Client: The target is Carrier domain-containing protein, from Actinomycetes: MTDTPSERPGADQIAAGVTAFLHERVKVTPDPEQDLFAAGLVSSMFAMELVVHLEREHDIVIAGPDLVLDNFRSVRRMTDLVLRLREEPVASGA

The starting minibinder is: MSERERRELARALRRFRPELKRTILRDIRRADGVPGASEEELERLFVEWVERRGIDEESFLRVVERLA

Folding the sequences together gives this model.
């Protein structure tokens, strides 16, 4: 409802959004650095669902060397990925 | 999801890198408990999983094309 003071969400807001998505899907609220694969909270198939979610939520493209399971291992890793890709120009964009 | 879209998803799974494909097939076998399932049966189960999750098929195919 509030006018967001930032045009782009910061690291904390991105992490909160990813955490909320995880809570919605698997009913957990992991620490940002918790290894989601080791904890059994995220499978390889669910990681692909996370890719779709992040691309749509943040209007980014995850491709090439960035499209690896390790980038989805924790909330922090996904947050860092989003921040980095948001600053890069879309290579295939018009 | 249309029958054609289901076929496209199954075909896309065949193009995954071997390591990723093995991981996905392992996850499917663990979830369904079908130790002797053929690759074709696992592809069908993968498509069914995508359908059950309500993932936008077009968006998912774009991601999968990048995994090839």

Consultant: All structures and binding effects here are predicted, not measured.

Client: Binder Trp49 rests on target Met45 and Phe46, and binder Val63 on target Val51. Is Trp49Val with Val63Phe a gain or a loss, in your view?

Consultant: A predicted loss. No reliable pose emerges. A cavity at 49 or crowding at 63 could be responsible.

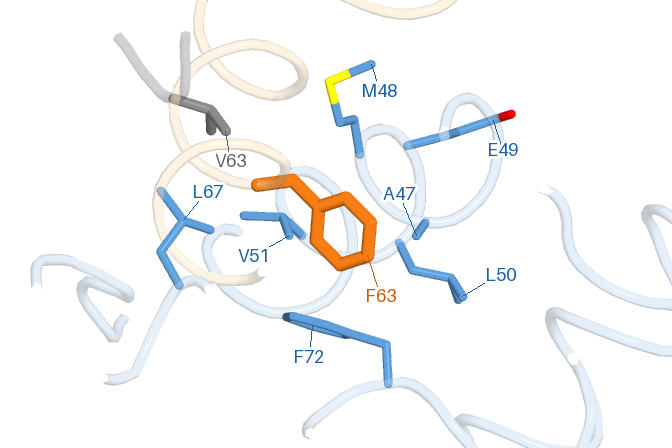
Val63Phe overlaid on the parent's pose near target Met48 and Val51, with the old side chain gray, the new orange and target residues blue. Dashes in these pictures mark polar contacts in a single prediction; the description keeps to bonds found in a majority of the models.

Client: Binder Arg53 salt-bridges target Glu49 near target Arg25, and binder Leu67 contacts target Met48 and Leu67. Gain, loss or no change from Arg53Met with Leu67Val?

Consultant: Loss, as modelled. The binder finds no convincing placement, perhaps from losing both a charge pair and hydrophobic reach.

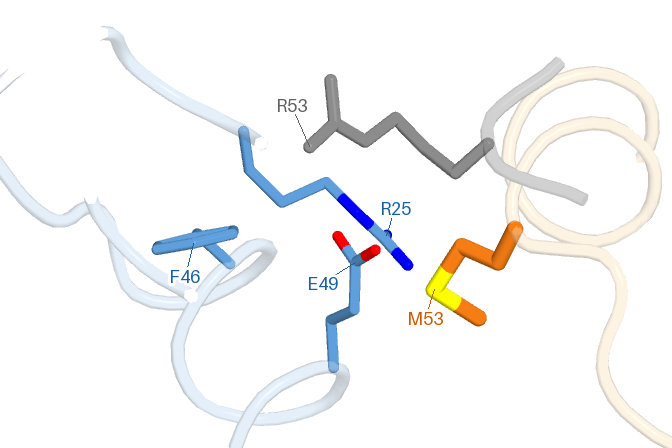
Arg53Met beside target Arg25, Phe46 and Glu49.

Client: Binder Ile24, in helix 2, lies against target Met45. True or false: Ile24Val changes binding very little.

Consultant: False; predicted binding improves greatly, and this becomes the parent. Val24 only grazes target Ser44, Met45 and Met48, but binder Ser59 and Val63 gain contact with target Val52, and binder Arg53's backbone hydrogen-bonds to target Arg25. The smaller side chain may let the binder settle closer.

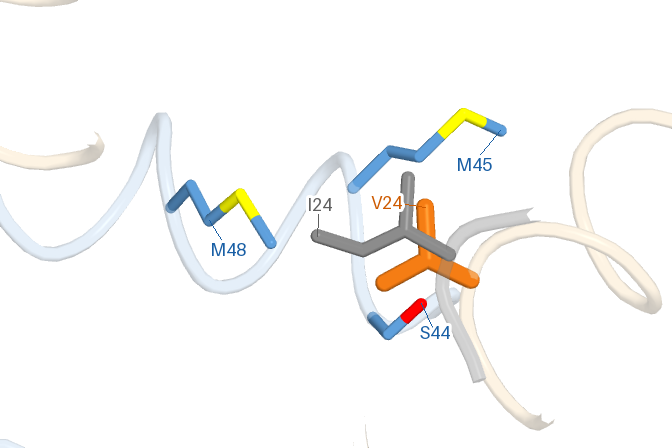
Ile24Val beside target Ser44, Met45 and Met48.

Client: Binder Ser59, in helix 4, touches target Val52. True or false: Ser59Thr would favor binding.

Consultant: False; it is predicted to disfavor binding strongly. Thr59 meets target Val52 and Arg56, and binder Asp56 gains a salt bridge to the latter, while binder Arg66 leaves target Leu67. These contacts don't explain so large a drop.

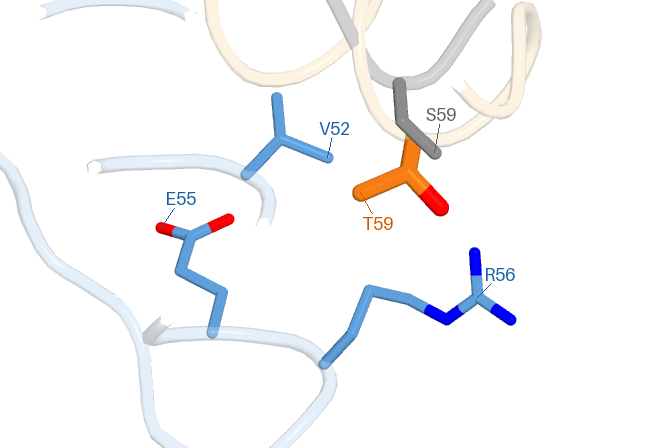
Ser59Thr beside target Val52, Glu55 and Arg56.

Client: Binder Phe60 sits against target Met48 and Val52. Which binds more strongly, Phe60Trp or the parent?

Consultant: The parent, by a wide predicted margin. The design has no dependable pose, suggesting that tryptophan is too bulky against this target helix.

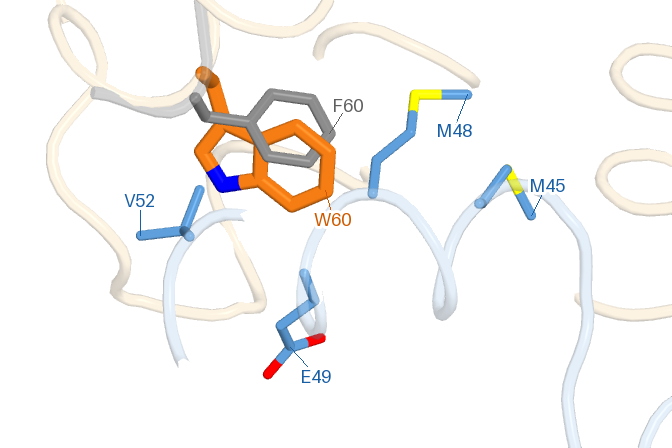
Phe60Trp beside target Met48 and Val52.

Client: Binder Arg53 pairs with target Glu49. Binder Arg66 engages target Glu55 by a salt bridge, Ile62's backbone by a hydrogen bond, and Ala63 and Leu67 by packing. Is Arg53Leu with Arg66Glu worth pursuing?

Consultant: No, its computed binding is far worse, with no credible pose. Neither salt bridge can form, and Glu66 probably repels target Glu55.

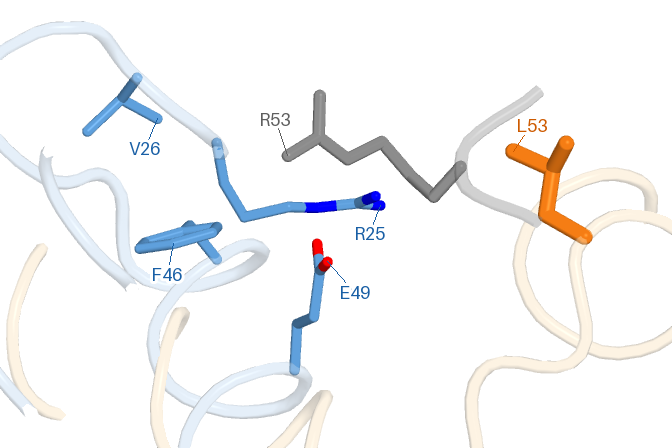
Arg53Leu overlaid on the parent's pose near target Arg25 and Glu49.

Client: Binder Ser59 and Phe60 share target Val52, and the latter also touches target Met48. Would you call Ser59Arg with Phe60Met a gain or a loss?

Consultant: A predicted gain, and both edits carry forward. Arg59 lies along target Val52 and Arg56 despite the like charge, Met60 keeps both contacts, and binder Val24 settles onto target Met48. Flexible methionine may fit better than a rigid ring, though neither edit is tested alone.

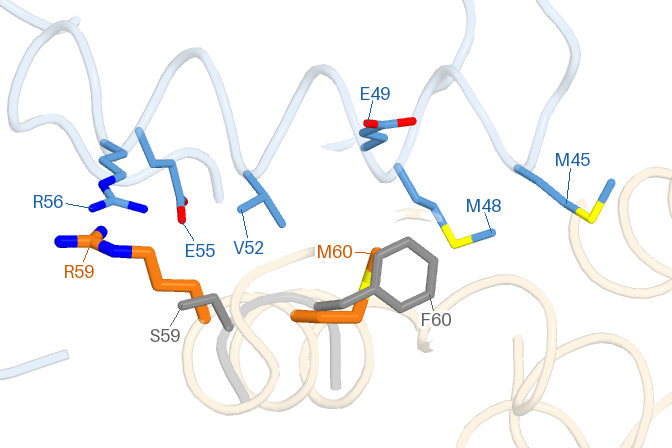
Ser59Arg and Phe60Met beside target Met48, Val52 and Arg56.

Client: Binder Thr23 skims target Ser44 and Leu69, while binder Arg59 contacts target Val52 and Arg56. Gain, loss or no change from Thr23Phe with Arg59Glu?

Consultant: A large predicted loss. Phe23 packs against both target neighbours and Glu59 salt-bridges target Arg56, but binder Met60 loses target Val52. The new contacts may come at the expense of central packing.

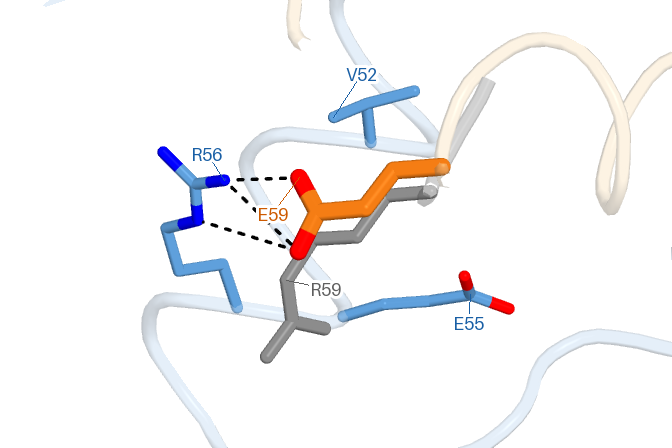
Arg59Glu beside target Val52, Glu55 and Arg56.

Client: Binder Asp27, in helix 2, touches target Ser43 and hydrogen-bonds to target Ser44's backbone and side chain. True or false: Asp27His changes binding very little.

Consultant: False; modelled binding deteriorates sharply. His27 bonds to target Ser43 instead and touches target Met45, while binder Phe16, Leu20 and Val24 lose contacts with target Met48 or Leu69. A carboxylate probably suits the exposed backbone amides at the start of this target helix.

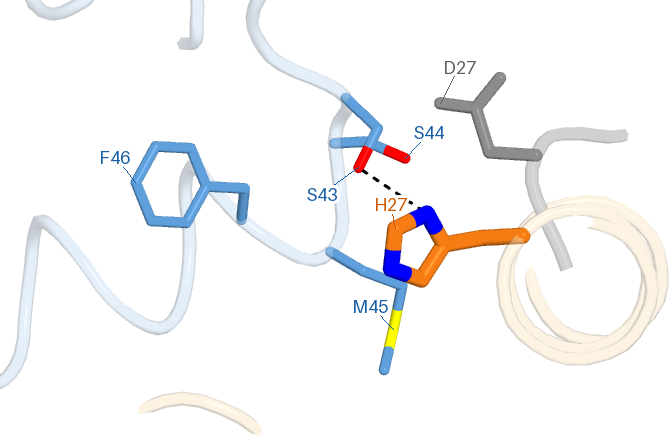
Asp27His beside target Ser43, Ser44 and Met45.

Client: Binder Ile28 contacts target Met45, and binder Phe46, in helix 3, contacts target Met45 and Met48. True or false: Ile28Met with Phe46Ser would favor binding.

Consultant: False; expected binding is much weaker, and the pose is uncertain. Serine may leave the target methionines uncovered, though either edit could contribute.

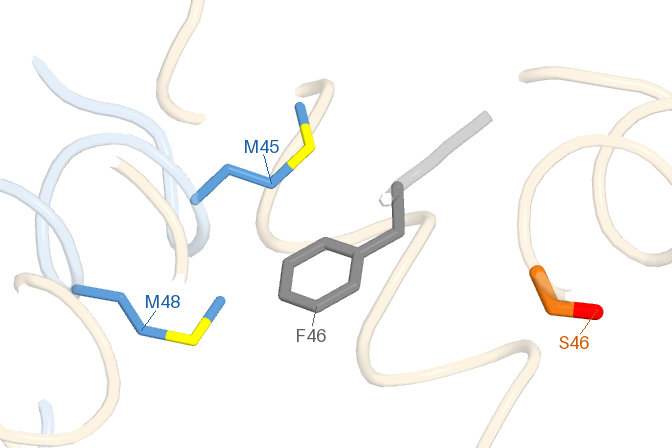
Phe46Ser overlaid on the parent's pose near target Met45 and Met48.

Client: Binder Phe16, in a loop, touches target Met48, and binder Leu20 touches target Leu69. How does Phe16Met with Leu20Ile rank against the parent?

Consultant: The design is predicted to be stronger and becomes the parent. Met16 retains target Met48, while Ile20 has no lasting target contact. The contacts leave the gain unexplained.

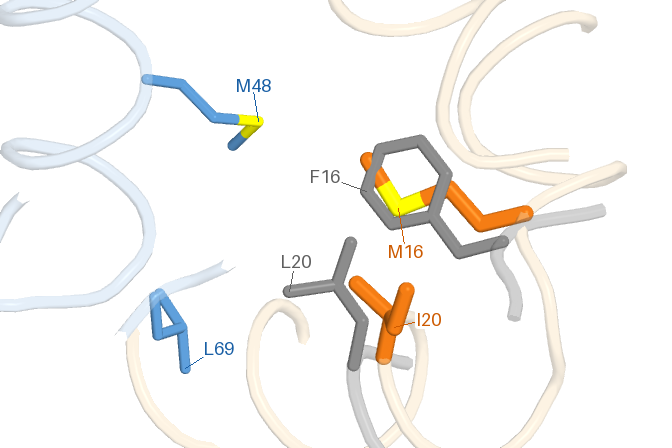
Phe16Met and Leu20Ile beside target Met48 and Leu69.

Client: Binder Ala31 brushes target Met45, which binder Trp49 also covers. Is Ala31Tyr with Trp49Arg worth pursuing?

Consultant: No, it is modelled to bind worse. Tyr31 finds no stable partner, Arg49 stays on target Met45, and binder Met16 loses target Met48. A charged side chain may cover methionine less well than an aromatic one.

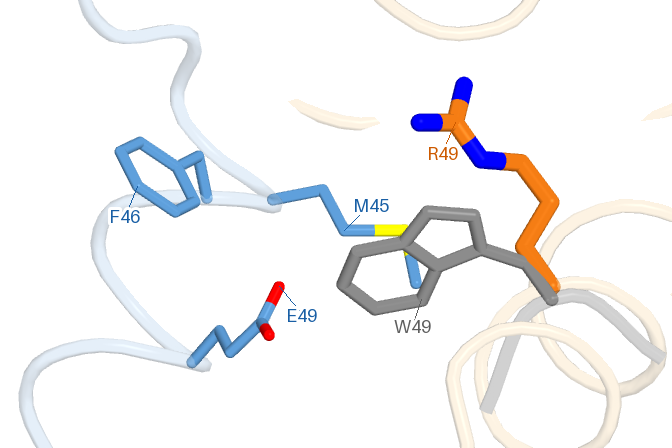
Trp49Arg beside target Met45, Phe46 and Glu49.

Client: Binder Arg53 salt-bridges target Glu49, and binder Arg59 lies on target Val52 and Arg56. Do you see Arg53Lys with Arg59Gln as a gain or a loss?

Consultant: A predicted loss. Lys53 hardly reaches target Glu49, while Gln59 keeps target Val52 and hydrogen-bonds to target Glu55. That bond may not repay the missing salt bridge.

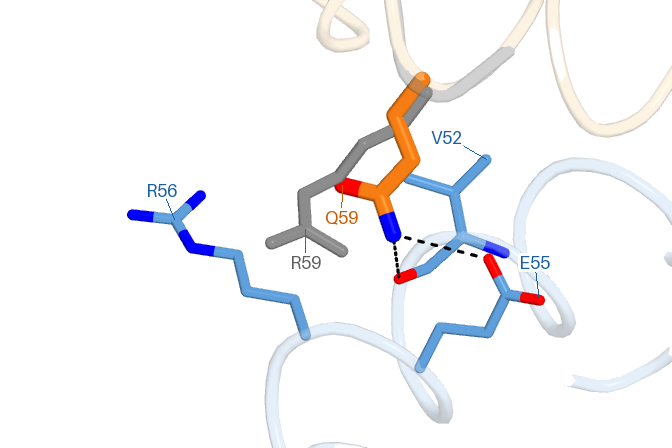
Arg59Gln beside target Val52, Glu55 and Arg56.

Client: Binder Val63, in helix 4, meets target Val51. Gain, loss or no change from Val63Ala?

Consultant: Loss, as computed. Ala63 only grazes target Val51, Val52 and Leu67, and binder Arg66 slips off target Leu67. Alanine seems too small to fill this hydrophobic spot.

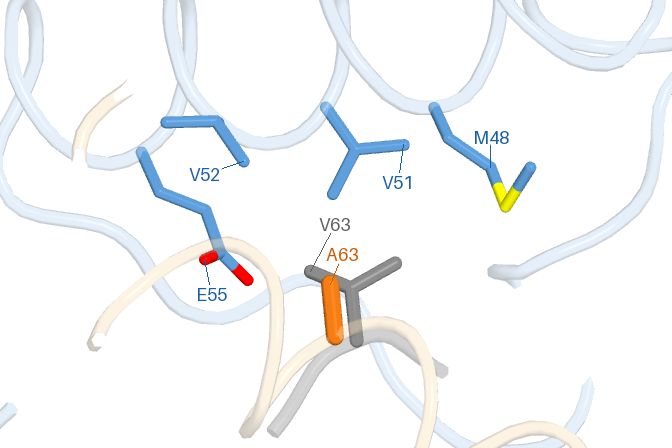
Val63Ala beside target Met48, Val51 and Val52.

Client: Binder Arg59 touches target Val52 and Arg56, and binder Arg66 holds target Glu55, Ile62, Ala63 and Leu67. True or false: Arg59Pro with Arg66Ala changes binding very little.

Consultant: False; predicted binding deteriorates. Pro59 keeps only target Val52, and Ala66 just brushes target Gly64 and Leu67. Binder Arg62 takes over the salt bridge to target Glu55, perhaps a partial substitute, and proline may also strain helix 4.

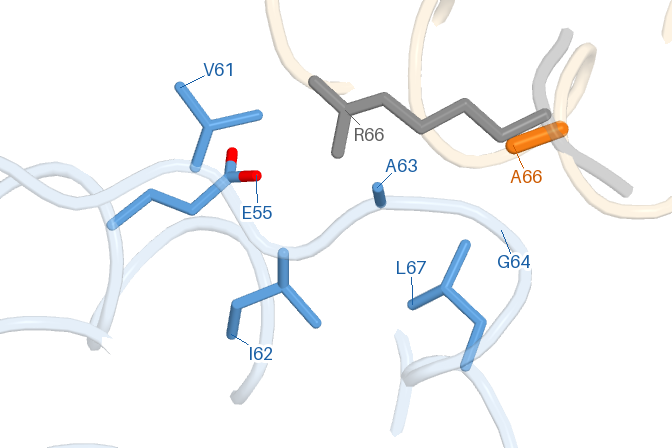
Arg66Ala beside target Glu55, Ile62, Gly64 and Leu67.

Client: Binder Ile20 has no persistent target contact, and binder Val63 rests on target Val51. True or false: Ile20Ala with Val63Leu would favor binding.

Consultant: False; computed binding falls steeply. Ala20 remains unengaged and Leu63 reaches target Met48, Val51 and Leu67, but the pose shifts. Binder Met16 and Val24 leave target Met48, and binder Asp27 trades a hydrogen bond to target Ser44 for one to target Met45's backbone. Leucine may wedge the binder out of position, though Ala20 could contribute.

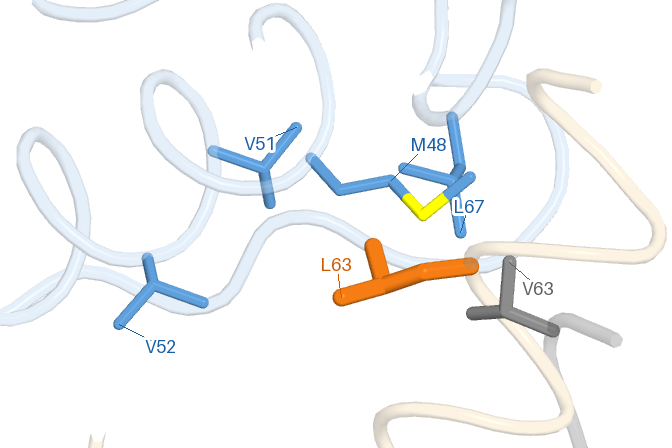
Val63Leu near target Met48, Val51 and Leu67, with the parent overlaid on the new pose.

Client: Binder Asp27 hydrogen-bonds to target Ser44, and binder Trp49 covers target Met45. Which binds more strongly, the parent or Asp27Gln with Trp49Tyr?

Consultant: The parent, by prediction. Tyr49 keeps target Met45 and hydrogen-bonds to target Glu49, but Gln27 merely rests on target Ser43 and Met45. Losing the carboxylate's hydrogen bonds is a plausible cost.

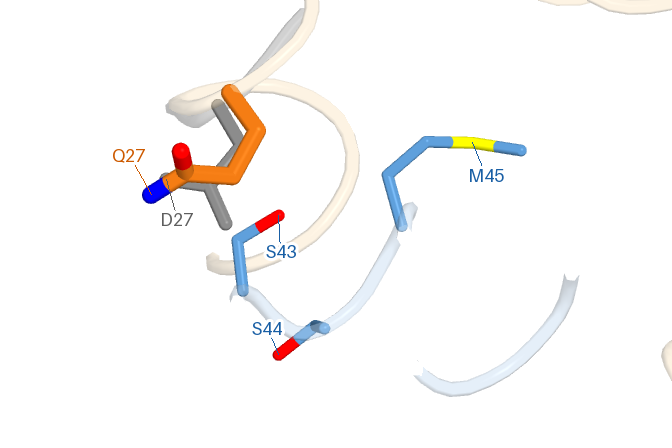
Asp27Gln beside target Ser43, Ser44 and Met45.

Client: Binder Ile55, in a loop, contacts target Glu49 and Val52, and binder Leu67 contacts target Met48 and Leu67. Is Ile55Leu with Leu67Val worth pursuing?

Consultant: No, it is expected to bind far worse. Leu55 loses target Val52, and Val67 loses target Met48. Despite new contacts elsewhere, shape and reach appear to matter here beyond hydrophobicity alone.

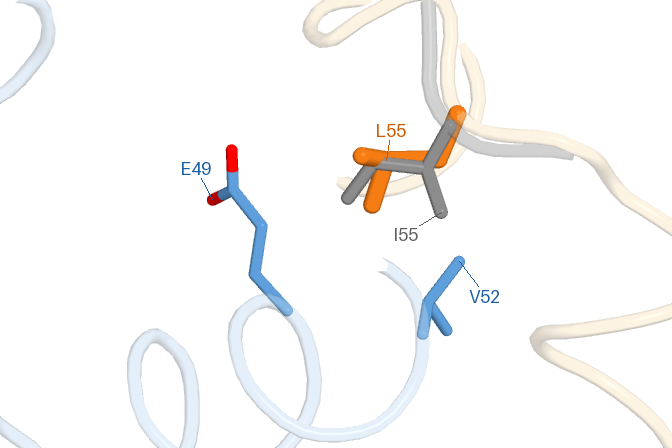
Ile55Leu beside target Glu49 and Val52.

Client: Binder Asp27 engages target Ser43 and Ser44, and binder Arg59 target Val52 and Arg56. Is Asp27Glu with Arg59Ala a gain or a loss?

Consultant: Seemingly neither; it is a predicted wash, so the parent stays. Glu27 preserves the bonds to target Ser44 and adds one to target Met45's backbone, while Ala59 keeps target Val52. Either acid may serve at 27, although the edits could offset each other.

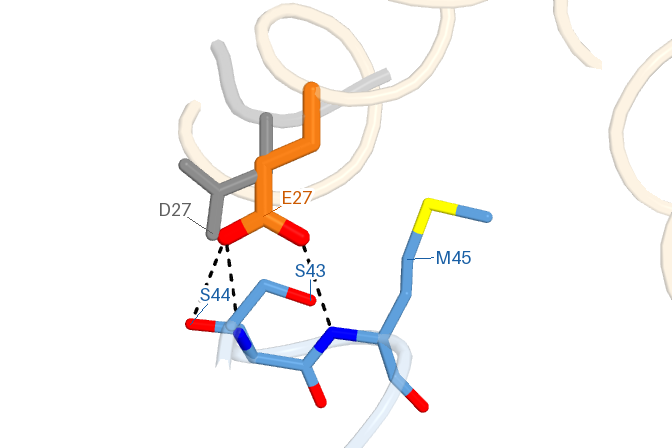
Asp27Glu beside target Ser43, Ser44 and Met45.

Client: Which design ranks best overall?

Consultant: The one carrying Phe16Met, Leu20Ile, Ile24Val, Ser59Arg and Phe60Met, with a confidently modelled interface and far better predicted binding than the start: MSERERRELARALRRMRPEIKRTVLRDIRRADGVPGASEEELERLFVEWVERRGIDEERMLRVVERLA

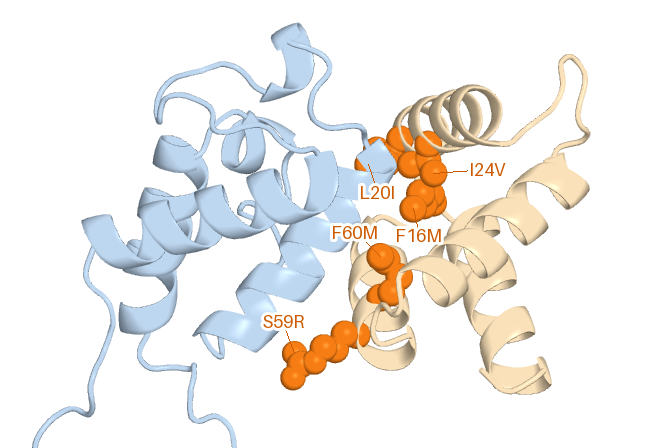
The final complex, with the target pale blue, the binder pale orange and side chains that differ from the start as orange spheres.

Client: What does this target want from a binder?

Consultant: The predictions favor closely fitted hydrophobic cover. Binder Ile28, Phe46 and Trp49 cover target Met45. Binder Met16, Val24, Phe46, Met60 and Leu67 surround target Met48, and binder Ile55, Met60 and Val63 meet target Val51 or Val52. Single edits favor valine over isoleucine at 24 and over alanine at 63, and disfavor tryptophan at 60, threonine at 59 and histidine at 27.

Around that patch, they favor a carboxylate at binder 27 for target Ser44, and arginines at binder 53 and 66 for target Glu49 and Glu55. Paired edits, which are harder to assign, argue against removing those charges, enlarging binder Val63 or shrinking binder Phe46 and Leu67. They also caution against adding a contact at the expense of packing on target Met48 and Val52.